Reshaping a minibinder against Cse2/CasB

The starting design is a helical minibinder of 63 residues, set against the type I-E CRISPR-associated protein Cse2/CasB from Acetobacter. Every structure here, and every gain or loss in binding, is a computed estimate rather than a measurement.

Target sequence: MSKDEKPKAEIALEWWKANIHPRDTKSRARALGARLRRGSQTKVLCEPEVHDLAKSLRFGPYRSDLIYRLVTILAEVRENDGRSLASIIGAGDKKLSPARFERLMRADDDTAIDYIRRAIIASGRRCNVRQLAGDILYWNEQTKSRWCFDYFGHSNATSETDTSKDIES

Starting binder: SLREENRRELRALAKELEKEFKNAGGDEPERIDDDIAALKQLLIDPNATAEAMLAVIEKVKAN

The two are predicted to dock like this:
């Protein structure tokens, strides 16, 4: 059963809930979030909580860049939301301009991370954390295509009915 | 040597999987990415044996 190996996106969500989200009630979470948003790769990879995540994901040294990108992006998110990041920034008055969104879709992997972090800030630091984590882990053309449909409002079922919120309750 | 031949096959197989990863959807991206990681981890391991390399090559080809 796939439940012997929980999906990596779910592992990342639970890690975020434990280590980032409780920033107002746990000073360790607040301090970690700040260090992850500011830290160099070496400093981030020295954090015990980051190594806990890498262990849970079964990440070895080959994936050190990916774990660094994952935790620094997730540290920008303050609240879990049912909507995908792309849906939030594309809704209404476009919280991220179409030109900036197009640059994100064309960016290489290193540059894309910076644009994703800026998109989180533009969203009001809220999005579907499970989906974001999965998208970062598997940032390919199909993921980018789904972001495009979400941003422009064509993927009407997926972002409005996020089952991860239902599972949490 | 056999080890060098297996390293070349690890690289070639990883390259093919990276092409497939680009447009993979559904449950395929996680499975393909796990296979790529298994191949690449052996490429960076200075102690990987030719037998360990062959085992991963055969496992990935069976997927």
């Amino acid at each position: 059963m796939s439940k012997d190996e929980k999906p990596k996106a779910e592992i990342a969500l639970e890690w975020w809930k434990a280590n980032i989200h409780p920033r107002d009630t746990k000073s360790r979470a607040r301090a970690l979030g700040a260090r992850l948003r500011r830290g160099s790769q070496t400093k981030v990879l020295c954090e015990p909580e980051v190594h806990d995540l890498a262990k849970s994901l079964r990440f070895g040294p080959y994936r050190s860049d990916l774990i660094y990108r994952l935790v620094t992006i997730l540290a920008e998110v303050r609240e879990n939301d049912g909507r995908s990041l792309a849906s939030i920034i594309g809704a209404g008055d476009k919280k991220l301009s179409p030109a900036r969104f197009e640059r994100l879709m064309r960016a290489d992997d290193d540059t894309a991370i910076d644009y994703i972090r800026r998109a989180i800030i533009a969203s009001g630091r809220r999005c579907n954390v499970r989906q974001l984590a999965g998208d970062i882990l598997y940032w390919n053309e199909q993921t980018k295509s789904r972001w495009c449909f979400d941003y422009f409002g064509h993927s009407n079922a997926t972002s409005e009915t996020d089952t991860s919120k239902d599972i949490e309750s | 040597s056999l080890r060098e031949e297996n390293r070349r096959e690890l690289r070639a197989l990883a390259k093919e999987l990276e092409k497939e990863f680009k447009n993979a959807g559904g449950d395929e991206p996680e499975r393909i990415d796990d296979d790529i990681a298994a191949l690449k981890q052996l490429l960076i391991d200075p102690n990987a044996t030719a037998e360990a390399m062959l085992a991963v090559i055969e496992k990935v080809k069976a997927n």

The end of the binder's first helix and the following loop lie against the target's Tyr138 to Gln142. Its second helix runs from the target's Lys8 and Tyr138 past Arg63 to Tyr62 and Pro61. This design is the running best to begin with, and each variant is made from the running best and compared with it.

What happens with Asn23Met + Glu30Tyr? The binder's Asn23 makes a backbone hydrogen bond to the target's Gln142, while Glu30 forms a salt bridge with the target's Lys8 and rests on its Tyr138. The variant is predicted to bind far more weakly, and no reliable pose emerges. Tyrosine lacks the charge to pair with lysine, which may matter, although either replacement could be responsible.

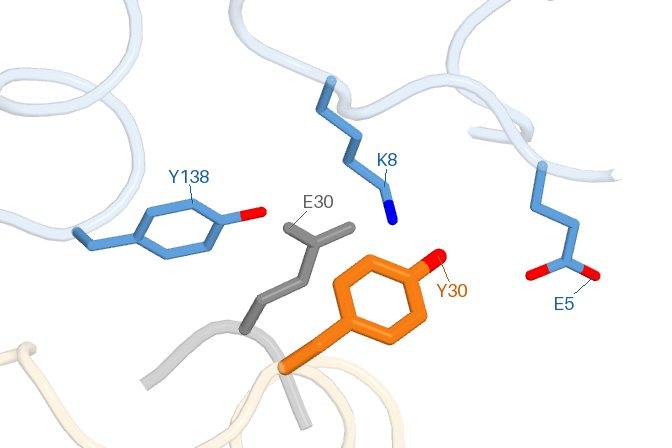
Glu30Tyr laid onto the earlier pose near Glu5, Lys8 and Tyr138, with the old side chain gray, the new one orange and target residues blue. Dashes in these pictures mark polar contacts in a single prediction; the discussion ignores those that don't recur across predictions.

How does Phe21Glu + Asp34Asn fare? Phe21 lies against the target's Tyr138 and Asn140, with a backbone hydrogen bond to the latter, and Asp34 pairs with the target's Lys8 and Arg63. Predicted binding is much worse, with no dependable placement. Putting a charge where a ring sat and neutralizing a salt-bridging acid could each be costly.

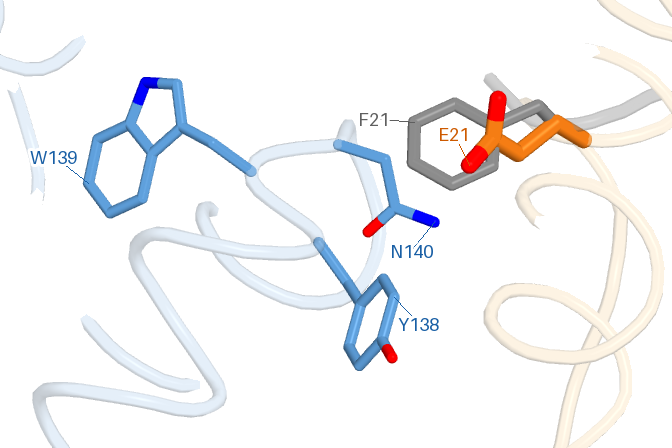
Phe21Glu laid onto the earlier pose, beside the target's Tyr138, Trp139 and Asn140.

What about Gln41Asp + Met53Gln? Gln41 only grazes the target's Gly60, Pro61 and Tyr62, and Met53, in the third helix, has no lasting target contact. This variant is predicted to bind far more tightly and becomes the running best. Asp41 settles against Gly60 and hydrogen-bonds to the backbone of Tyr62, while Gln53 stays clear. A short carboxylate is well suited to accepting a bond from a backbone amide, so Asp41 is the likelier cause, though it is not tested alone. The gain comes even as Asp34 loses the target's Arg63 and Ala37 loses its Tyr62.

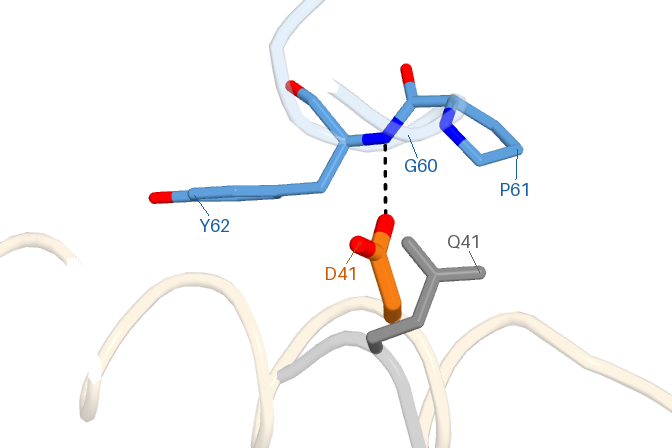
Gln41Asp with the target's Gly60, Pro61 and Tyr62.

What does Phe21Gln + Lys40Glu do? Phe21 still rests on the target's Tyr138 and Asn140, and Lys40 lies along its Tyr62. The prediction is for much weaker binding, without a trustworthy pose. Glutamine is a neutral but polar substitute for the ring, and glutamate shortens and reverses the charge of the lysine, so both tyrosines may lose a partner.

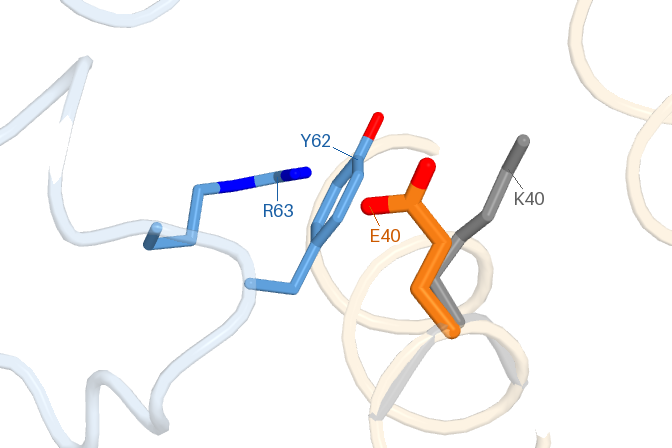
Lys40Glu laid onto the earlier pose, near the target's Tyr62 and Arg63.

Where does Phe21Met + Glu30Ala lead? Both old residues touch the target's Tyr138, and Glu30 now hydrogen-bonds to it as well as pairing with Lys8. The variant is predicted to bind far worse. The pose shifts: Ala30 still touches Tyr138, but Met21 finds no stable contact. The binder's Lys22 and Ala24 lose their backbone bonds to the target's Glu141 and Asn140, and Pro29 leaves Tyr138. Asp34 regains Arg63 and Ala37 regains Tyr62, apparently too little compensation. Greasiness alone may not suffice at position 21, though the loss of Glu30's charge clouds that reading.

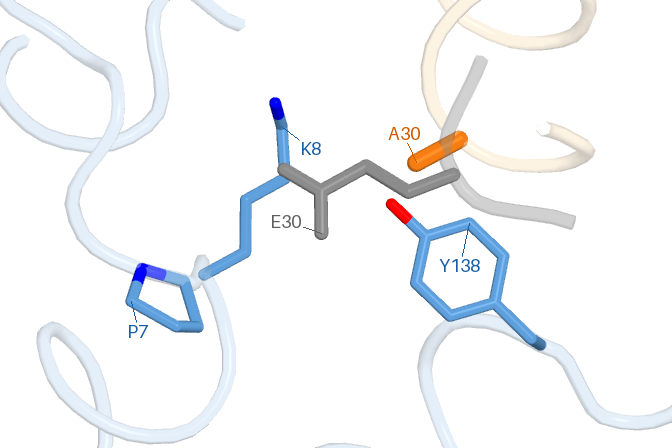
Glu30Ala with the target's Pro7, Lys8 and Tyr138.

How about Ala37Glu + Ile44Leu? Ala37 sits against the target's Arg63, and Ile44 covers its Pro61 and Tyr62. Binding is predicted to be much worse, and the binder has no convincing position. An acid beside arginine sounds attractive, but there may be little room, or leucine's different branching may fit the two rings poorly.

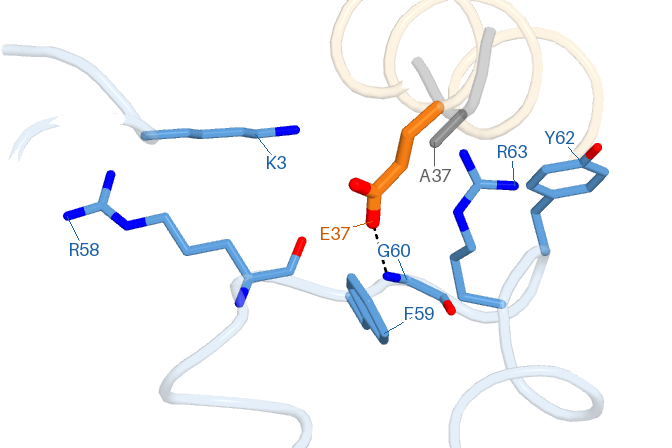
Ala37Glu among the target's Arg58, Phe59, Gly60, Tyr62 and Arg63.

What follows from Asp33Glu + Asp34Tyr? Asp33 holds the target's Arg63 through a salt bridge and a backbone hydrogen bond and touches its Tyr138, while Asp34 pairs with its Lys8. Far weaker binding is predicted, with no reliable pose. Position 33 keeps its charge but lengthens, whereas position 34 trades its charge for bulk. Both variants that remove Asp34 have lost ground, suggesting that this acid matters.

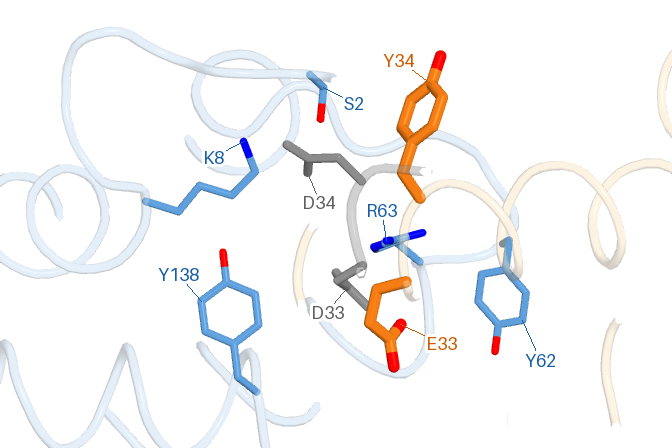
Asp33Glu + Asp34Tyr with the target's Lys8, Tyr62, Arg63 and Tyr138.

And Lys22Glu + Lys40Ile? Lys22 leans on the target's Glu141 and shares a backbone-to-backbone hydrogen bond with it, and Lys40 lies on its Tyr62. The pair is predicted to bind much more weakly, leaving the placement uncertain. Glu22 might repel Glu141, and a short, branched isoleucine may not reach across the tyrosine as lysine does.

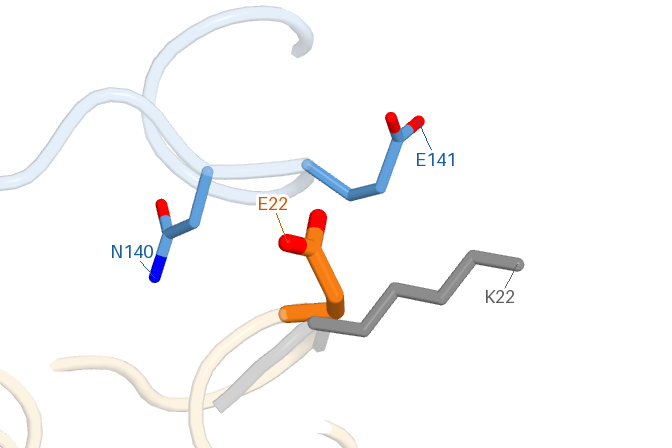
Lys22Glu beside the target's Asn140 and Glu141.

What is the effect of Asn23Gln + Asp41Arg? Asn23 now merely brushes the target's Asn140 to Gln142, while Asp41 touches its Gly60 and bonds to the backbone of Tyr62. This variant is predicted to bind far worse and yields no credible pose. Suspicion falls mainly on Arg41, whose long, positive side chain cannot accept a hydrogen bond as aspartate does.

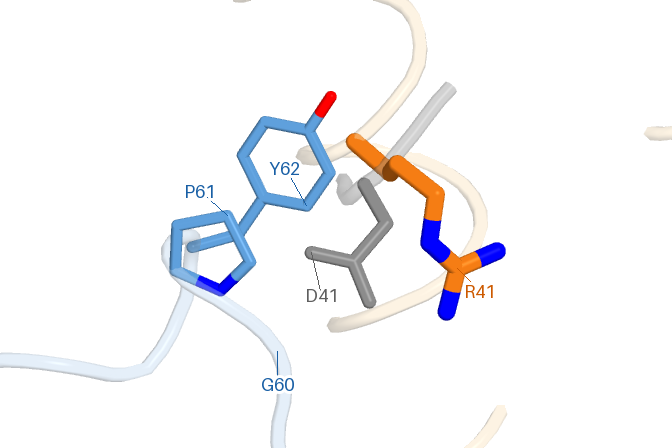
Asp41Arg with the target's Gly60, Pro61 and Tyr62.

How do two familiar replacements behave together as Phe21Gln + Lys40Ile? The original residues meet the target's Tyr138 and Asn140, and its Tyr62, respectively. Predicted binding is again much weaker, with no settled pose. Lost packing on either tyrosine could explain it, and the two cannot be separated.

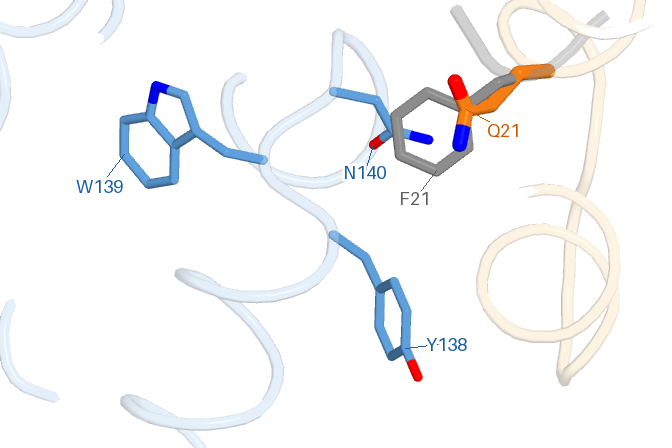
Phe21Gln laid onto the earlier pose, next to the target's Tyr138, Trp139 and Asn140.

What comes of Glu30Asp + Asp41Ser? Glu30 links the target's Lys8 and Tyr138, and Asp41 engages its Gly60 and the Tyr62 backbone. The variant is predicted to bind much worse, and no dependable complex appears. Both replacements look mild, but aspartate may be too short to serve both partners at 30, and serine offers less reach and no charge at 41.

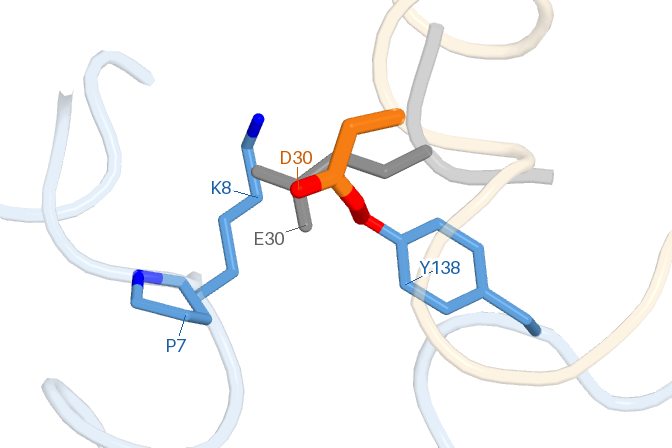
Glu30Asp near the target's Pro7, Lys8 and Tyr138.

How does the binder respond to Phe21Thr + Pro29Val? Both old residues rest on the target's Tyr138, and Phe21 also meets its Asn140. The prediction is for far weaker binding. Neither new residue keeps a stable contact. The backbone bonds from Lys22 and Ala24 disappear, as does Glu30's salt bridge to the target's Lys8, although Asp34 recovers Arg63 and Ala37 recovers Tyr62. The resemblance to the Met21 variant suggests that the phenyl ring holds this end of the binder in place.

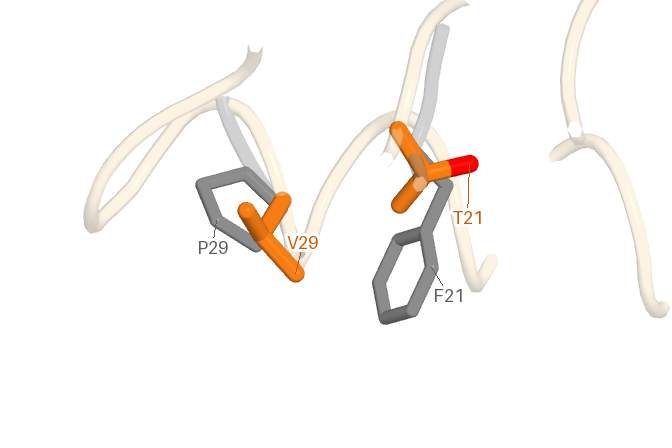
Phe21Thr + Pro29Val, with the old binder laid onto the new pose and no target residue near enough to draw.

What of Asp33Met + Ile36Glu? Asp33 binds the target's Arg63 and touches its Tyr138, while Ile36 hardly reaches its Tyr62 and Arg63. This variant is predicted to bind far more weakly. Yet Met33 contacts the target's Lys8, Phe59, Arg63 and Tyr138, Glu36 pairs with Arg63, and both Glu36 and Lys40 hydrogen-bond to Tyr62. Further along, Asp41 leaves Gly60 and Ile44 leaves Tyr62. The new contacts may come at the price of a snug fit at that end of the helix.

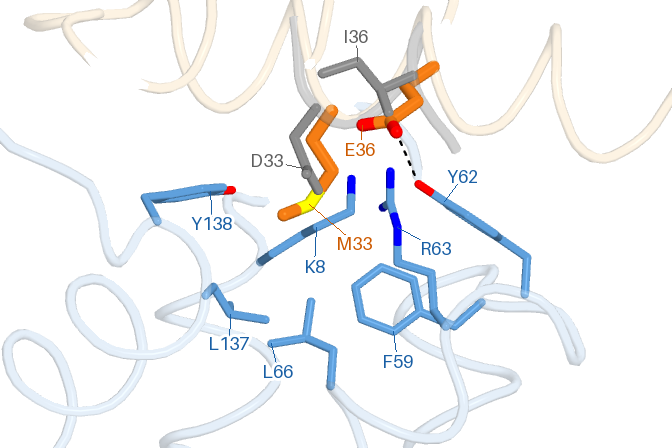
Asp33Met + Ile36Glu with the target's Lys8, Phe59, Tyr62, Arg63 and Tyr138.

What happens with Asp33Tyr + Pro46Glu? Asp33 has its salt bridge and backbone bond to the target's Arg63, and Pro46, in a loop, makes no persistent target contact. The variant is predicted to bind better and takes over as the running best. Tyr33 rests against Arg63 and Tyr138, while Glu46 stays off the target. Asp34 regains its salt bridge to Arg63, Ala37 returns to Tyr62, and Asp41 adds contact with Pro61. The neighboring acid may simply take over the arginine, though Glu46 could contribute indirectly.

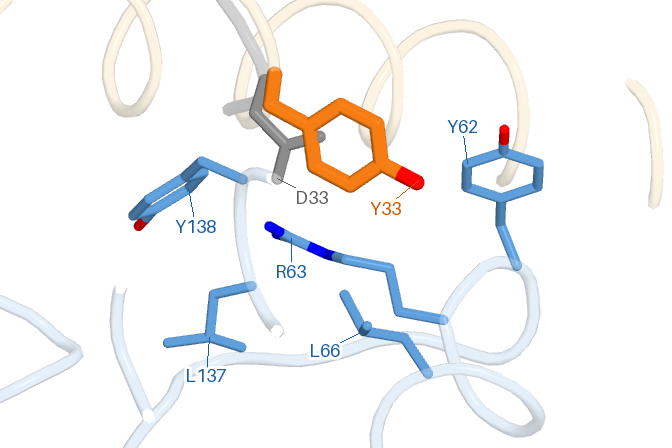
Asp33Tyr among the target's Tyr62, Arg63, Leu66, Leu137 and Tyr138.

And what about Pro29Val + Tyr33Ser? Both old residues lie on the target's Tyr138, and Tyr33 also touches its Arg63. Tighter binding is predicted, making this the running best. Val29 and Ser33 both contact Tyr138, and Ile36 now meets the target's Tyr62 as Ala37 leaves it. A smaller residue at 33 may let the helix settle, but the contacts do not clearly explain the gain. Valine is evidently tolerated at 29 here, which points toward Thr21 as the trouble in their earlier pairing.

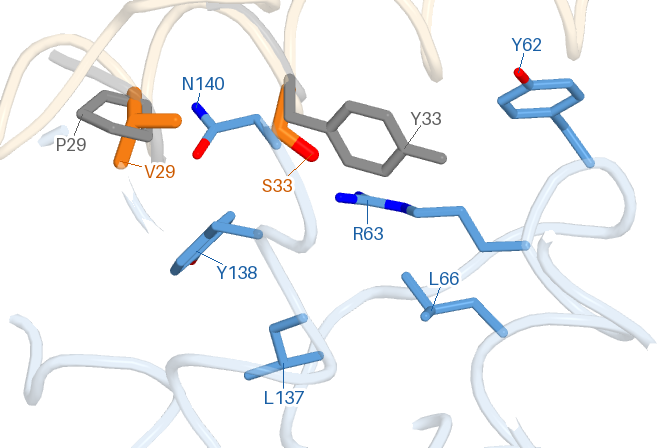
Pro29Val + Tyr33Ser with the target's Tyr62, Arg63, Tyr138 and Asn140.

How does Glu18Met + Glu30Tyr compare? Glu18 only skims the target's Tyr62, whereas Glu30 pairs with its Lys8 and hydrogen-bonds to its Tyr138. The variant is predicted to bind much worse, with no reliable pose. Tyr30 has now fared badly with two different partners, so losing the glutamate is the more plausible cause.

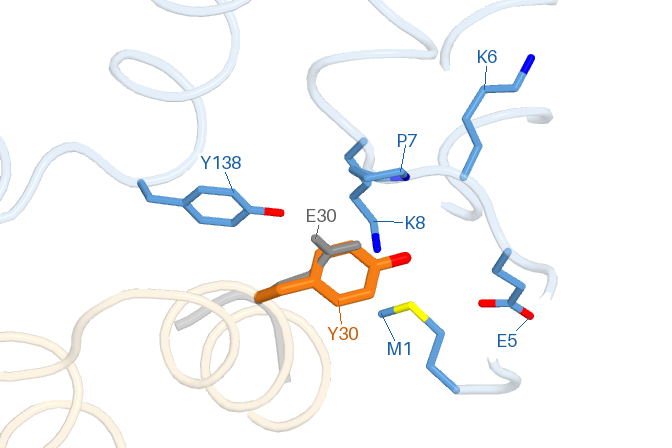
Glu30Tyr laid onto the earlier pose, near the target's Glu5, Pro7, Lys8 and Tyr138.

The best design overall carries Pro29Val + Asp33Ser + Gln41Asp + Pro46Glu + Met53Gln. It is predicted to bind far more tightly than the start, and its modelled interface is a confident one.

Final binder: SLREENRRELRALAKELEKEFKNAGGDEVERISDDIAALKDLLIDENATAEAQLAVIEKVKAN

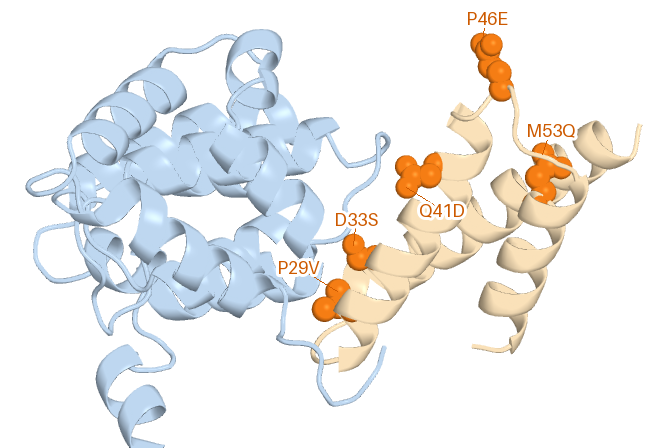
The final complex, with the target pale blue, the binder pale orange and the side chains that differ from the start as orange spheres.

So what does this target want? Since every variant changes two residues, preferences at single positions remain inferences. The predictions favor a phenyl ring at binder position 21, against the target's Tyr138, Trp139 and Asn140, with binder residues 22, 24 and 25 making backbone hydrogen bonds to the target's Glu141, Asn140 and Gln142, respectively. They favor glutamate at 30 to link the target's Lys8 and Tyr138, aspartate at 34 for its Lys8 and Arg63, and aspartate at 41 for the backbone of its Tyr62. Valine at 29 and serine at 33 suit the target's Tyr138, and position 33 needs no charge. Ile36, Lys40 and Ile44 supply nonpolar surface for the target's Tyr62, with a small Ala37 against its Arg63.

The predictions argue against replacing Phe21 or altering the acids at 30, 34 and 41, and, less directly, against new acids at 22, 36, 37 or 40. Extra contacts in the middle of the second helix are not favored when they come with lost contacts at its end.